Q: What surface does the binder cover on this target, the CdiI immunity protein domain-containing protein from Bacteroidales?

Target sequence: MNSDLLFYLFNDFIGGADDDNLSMKYLNLDLNDSCSLRKFICDEIKPFFEAHFSLAQKEELYAFLLKLESGEIKLDVNEFENQLFPFNTPNNLHGFYKIIRNVLYE

Starting 85-residue minibinder: STKKQRIRNRLIDIIRAAVKGFKKAKKDGAPQSEYDAVAADFRRRLRELPRSQIEIILDVLRFKPNDDPEVYGRAIDIVESVLAE

Modelled complex:
């Protein structure tokens, strides 16, 4: 089980945002605010997920998120930070994973 | 931490400067001298970094090549060249 699909969700933001419009739109994004996080996932991540993930990849990511939420597996914070996202790593990673799963699958 | 945030932002700035520079040169139909200038600036910034940070940049560039393979390929080649020094 690997983190590549989780990071691929955020492909447009790996190494900074892809373009200036996207950078400006999310300049002050705070992933610790659950309302902001839900809106961000819904507006930017869910369309990418629906367009670019196969059914098998969606099933694999679902299982991976459940394991992260339960604590069965743990993502090293450095792996997240090394993706060079323009936003800070959220403080509550379990809540972060749970919101992602809820928005994408429920 | 604030130190980790400053490092992250620095690496992002280095990546974005290179990618945007090559994309602009491509869009403008620029002469080779403009591509060389973007490359030289990118090499200079990379050489200021510890090797581990250069490797992070390489990994990031390799994950994103679908966007513009020509532009990202140029950047990847330069990073690989700097790491080979």
């Amino acid at each position: 089980m690997n983190s590549d699909l989780l990071f691929y969700l955020f492909n447009d933001f790996i190494g900074g945002a892809d373009d200036d419009n996207l950078s400006m739109k999310y300049l002050n994004l705070d992933l610790n605010d659950s309302c902001s996080l839900r809106k961000f996932i819904c507006d930017e991540i869910k369309p990418f997920f629906e367009a670019h993930f196969s059914l098998a990849q969606k099933e694999e990511l679902y299982a991976f998120l459940l394991k992260l939420e339960s604590g069965e597996i743990k993502l090293d914070v450095n792996e997240f930070e090394n993706q060079l996202f323009p936003f800070n790593t959220p403080n509550n990673l379990h809540g972060f994973y749970k919101i992602i799963r809820n928005v994408l699958y429920e | 931490s604030t130190k980790k945030q400053r490092i992250r932002n620095r690496l992002i700035d280095i990546i974005r400067a290179a990618v945007k520079g090559f994309k602009k040169a491509k869009k403008d139909g620029a002469p080779q001298s403009e591509y060389d200038a973007v490359a030289a600036d990118f090499r200079r910034r990379l050489r200021e970094l510890p090797r581990s940070q250069i490797e992070i940049i390489l990994d990031v560039l390799r994950f994103k090549p679908n966007d513009d393979p020509e532009v990202y390929g140029r950047a990847i080649d330069i990073v690989e060249s700097v790491l080979a020094e």

A: Mainly two stretches of the target: a loop rich in glycine and aspartate, around N11 to D20, and a helix end running into a loop, E81 to N88. The binder meets them with its first and third helices and the loop after the third. All structures and outcomes here are computed, with no measured affinities behind them.

Q: The first design is I56Y. In binder helix 3, I56 rests against target N82 and L84. What happens?

A: It is a much poorer predicted binder than the start, with no reliable placement on the target. Tyrosine may be too bulky here.

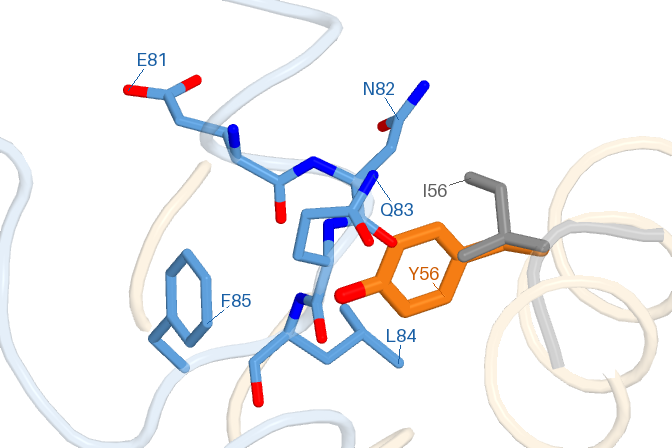
I56Y overlaid on the earlier pose near target N82 and L84, with old side chains gray, new ones orange and target residues blue. Here and below, any dashes link polar atoms that lie close in one sampled model; the text counts only contacts that most of the models share.

Q: And K4Y/I15V/V60I? K4 forms a salt bridge with target E81, I15 grazes target G15 and L84, and V60 sits against target I14, Q83 and L84.

A: The combination is computed to be strongly unfavorable, and its position is uncertain. Lost charge or altered packing could be responsible, but no swap is isolated.

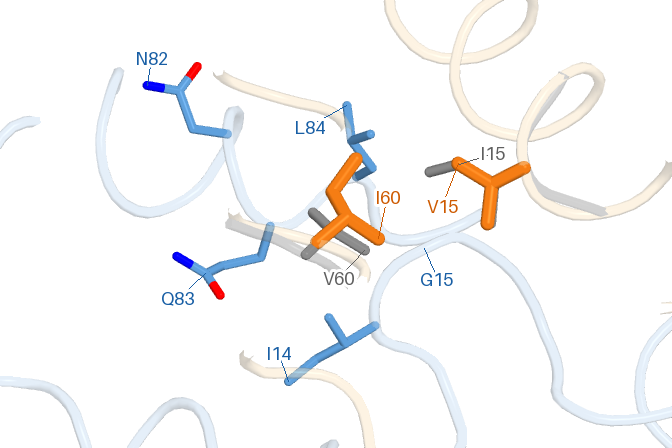
V60I and I15V overlaid on the earlier pose, near target I14, G15 and L84.

Q: N9, in binder helix 1, has no lasting target contact. What does N9L do?

A: It gives a better predicted binder and becomes the working design. The leucine reaches target L27, probably adding a hydrophobic contact that polar asparagine could not offer.

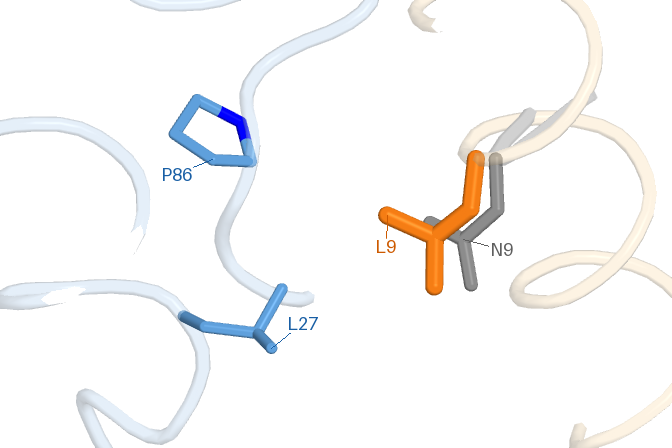
N9L beside target L27 and P86.

Q: Next is K64R, in the binder's loop. K64 lies against target N11 and I14, hydrogen-bonds to their backbones and pairs with target D18.

A: This design is inferior by the score. Arginine keeps the I14 and D18 interactions but loses N11, while binder P65 leaves target Y8. In this setting, keeping the charge seems insufficient to preserve the fit.

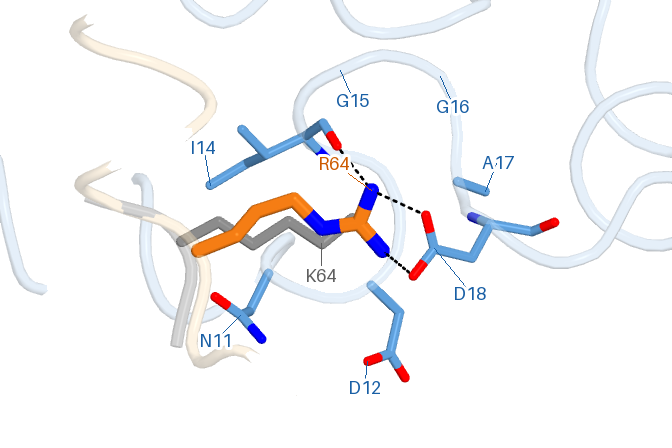
K64R with target N11, I14 and D18.

Q: What about G73N, in binder helix 4, where the glycine makes no regular target contact?

A: The score is essentially unchanged, and the swap is not kept. Asparagine also stays off the target, which likely explains the indifference.

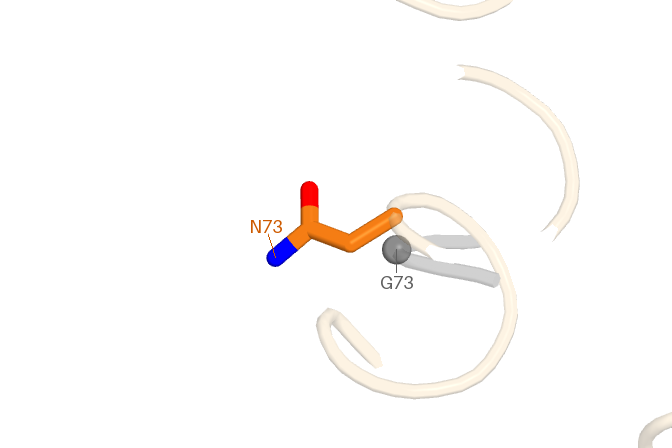
G73N, with no target residue near enough to draw.

Q: In the working design, helix 1's R16 engages target D18 through packing, a salt bridge and a backbone hydrogen bond. How does R16F fare?

A: It is far inferior by the score. The ring settles against target G16 and A17, but that apparently cannot replace a charged hydrogen-bond donor beside an acidic loop.

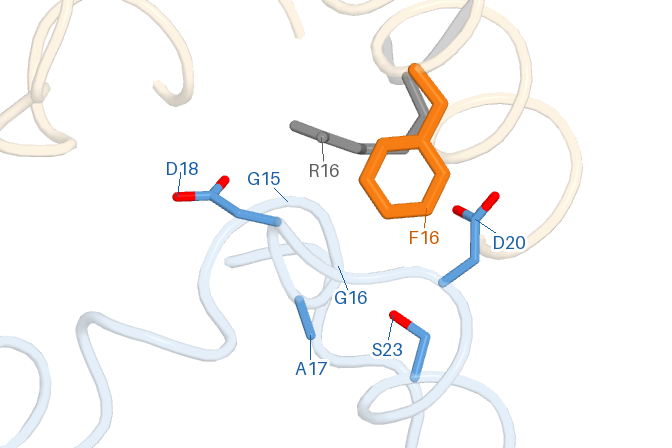
R16F near target G16, A17 and D18.

Q: And K64S, at the lysine that touches target N11, I14 and D18?

A: The result is a much poorer predicted binder with no dependable pose. Serine is short and uncharged, so it presumably cannot span these partners.

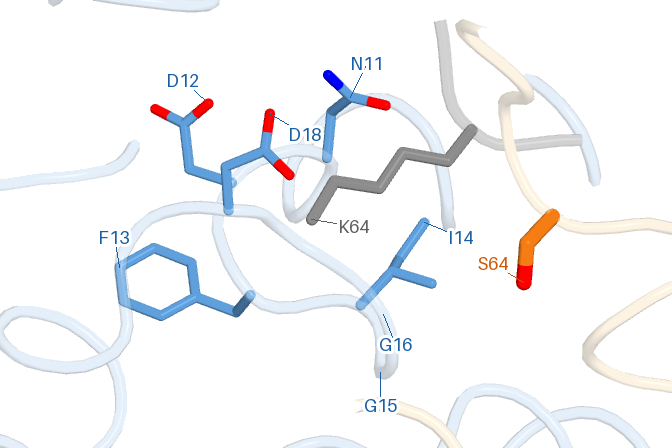
K64S with target N11, I14 and D18.

Q: Now K4L/Q5H/Y72K. In the working design, K4 only brushes target N78 and E81, Q5 brushes target N88, and Y72 hydrogen-bonds to target D18.

A: Together they are computed to be unfavorable. H5 gains a hydrogen bond to N88 and binder R8 packs against target F85, but L4 and K72 find no stable partner, and binder F63 loses target D4 and F7. The losses may outweigh the gains.

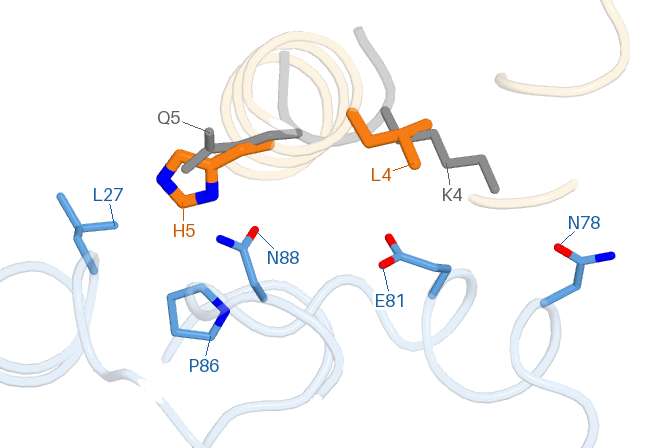
Q5H and K4L near target N78, E81 and N88.

Q: What of R8Q/I56L/K64R? R8, in helix 1, pairs with target E81, leans on L84 and hydrogen-bonds to N88 and the F85 backbone. I56 meets target N82 and L84, and K64 meets target N11, I14 and D18.

A: By the score it is far inferior, with no trustworthy docking. Losing R8's network is a plausible cause, though the other swaps may contribute.

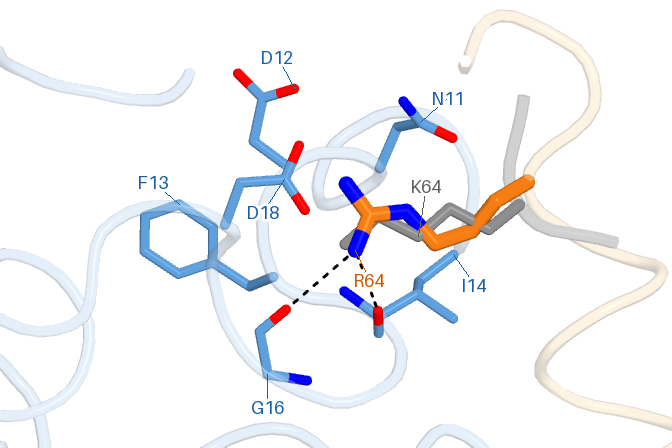
K64R near target N11, I14 and D18.

Q: Consider Q5Y/L9Y/R16H, all in helix 1. Q5 skims target N88, L9 touches target L27, and R16 pairs with target D18.

A: The set is computed to be very unfavorable. Y5 still skims N88, and Y9 keeps L27 while adding a hydrogen bond to the target's P86 backbone. H16 shifts to target G15 and G16, and binder P65 loses target Y8. As with R16F, the missing salt bridge is a suspect.

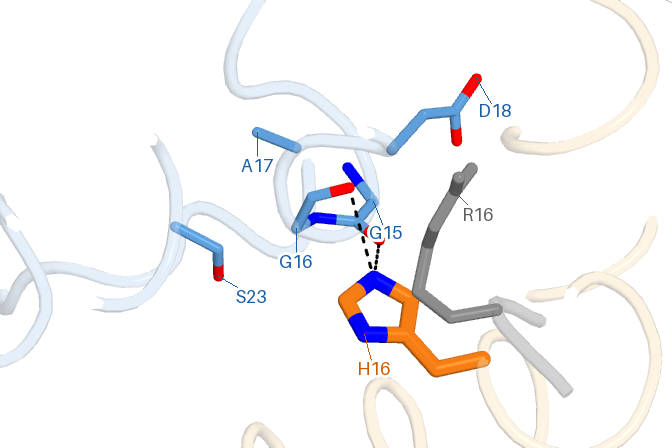
R16H near target G15, G16 and D18.

Q: And L9H/I12V/R16D? L9 contacts target L27, I12 covers target G15, G16 and L84, and R16 engages target D18.

A: This is a far poorer predicted binder, with no clear pose. Aspartate may repel the acidic loop, while the other swaps reduce hydrophobic surface.

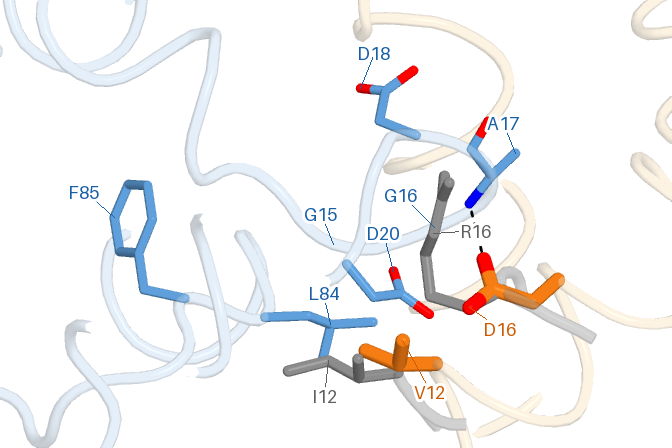
I12V and R16D near target G15, G16, D18 and L84.

Q: How does K64E do, given the lysine's bonds to target N11, I14 and D18?

A: It is computed to be highly unfavorable, leaving the placement unresolved. Glutamate cannot donate hydrogen bonds to backbone carbonyls and would likely repel D18.

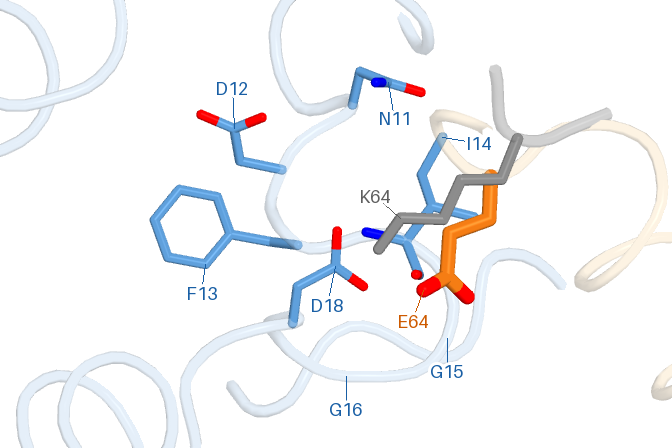
K64E overlaid on the earlier pose, near target N11, I14 and D18.

Q: Then R8D, at the arginine linking target E81, L84, F85 and N88?

A: The design is greatly inferior by the score and lacks a credible pose. Aspartate probably falls short of these partners and puts negative charge near E81.

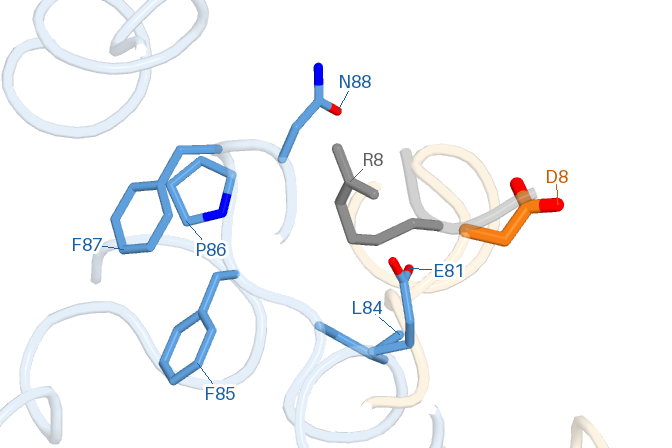
R8D overlaid on the earlier pose, near target E81, L84, F85 and N88.

Q: Take I12L/F63G/K64E. I12 lies on target G15, G16 and L84, helix 3's F63 on target D4, F7 and I14, and K64 on target N11, I14 and D18.

A: It makes a much poorer predicted binder, without a settled position. K64E does that alone, so little can be learned about the other swaps.

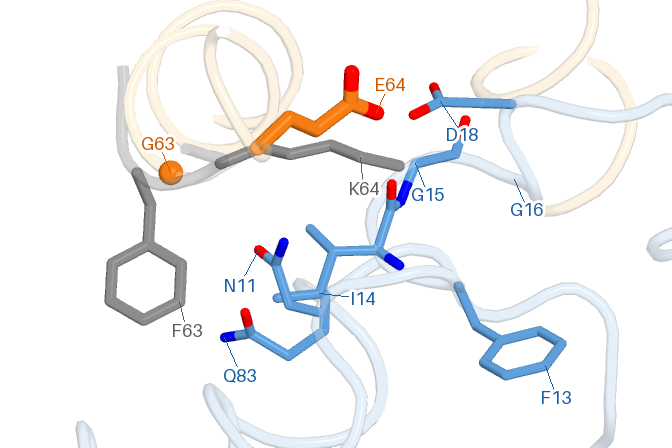
K64E and F63G overlaid on the earlier pose, near target I14, D18 and Q83.

Q: What about I15L/F63K/K64R? I15 lightly touches target G15 and L84, F63 rests on target D4, F7 and I14, and K64 holds target N11, I14 and D18.

A: This combination is superior by the score and becomes the working design. L15 remains marginal. K63 gives up D4 and F7, keeps I14 and hydrogen-bonds to target Q83. R64 bonds to the backbone of target I14, G15 and G16, packs against I14 and G15, and pairs with D18. Binder R16 gains packing on target G16, while P65 loses target Y8. Since K64R alone is unfavorable, arginine may need these neighbors to fit, but no single swap can take the credit.

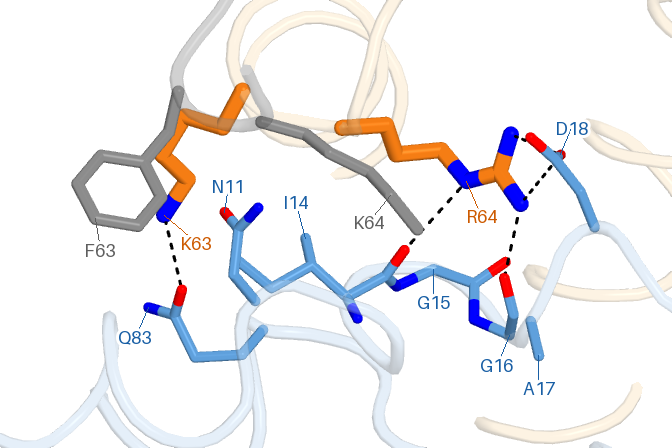
K64R and F63K with target I14, G15, G16, D18 and Q83.

Q: And R64Y, at the arginine now holding target I14 through G16 and D18?

A: It is a poorer predicted binder. Tyrosine retains only packing on I14. Binder R16 trades its contacts with target G16 and the A17 and D18 backbone for a D18 salt bridge, R8 gains a bond to the target's F87 backbone, and L15 packs on target G15. These shifts apparently do not make up for arginine's charge and hydrogen bonds.

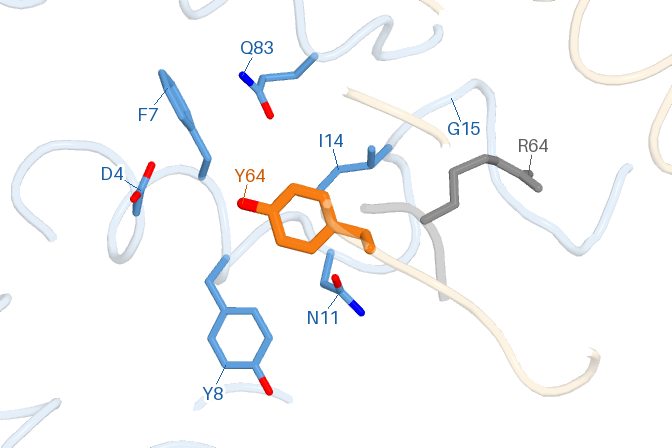
R64Y near target N11, I14 and G15.

Q: Which design comes out best overall?

A: The one carrying N9L/I15L/F63K/K64R, a far better predicted binder than the start, with a confidently modelled interface.

Its sequence: STKKQRIRLRLIDILRAAVKGFKKAKKDGAPQSEYDAVAADFRRRLRELPRSQIEIILDVLRKRPNDDPEVYGRAIDIVESVLAE

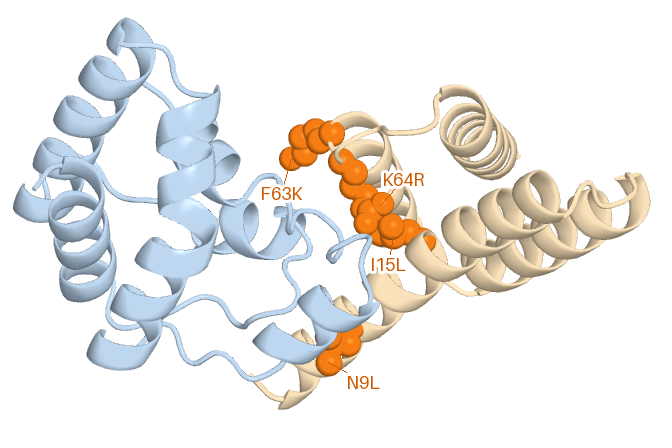
The final complex, with the target pale blue, the binder pale orange and side chains that differ from the start as orange spheres.

Q: What does this target want from a binder?

A: The predictions favor long, positively charged side chains around a compact hydrophobic center. Binder R8 spans target E81 to N88, while R16 and R64 hydrogen-bond to the acidic loop's backbone and pair with target D20 and D18, respectively. Binder K20 and K23 add salt bridges there, though neither is varied. At binder position 64, lysine is favored with I15 and F63, and arginine does well alongside L15 and K63.

In the center, binder L11, I12, I56 and V60 surround target L84, and L9 extends the nonpolar contact to target L27. The predictions argue against acidic residues at binder positions 8 and 64, serine or tyrosine at 64, phenylalanine at 16 and tyrosine at 56.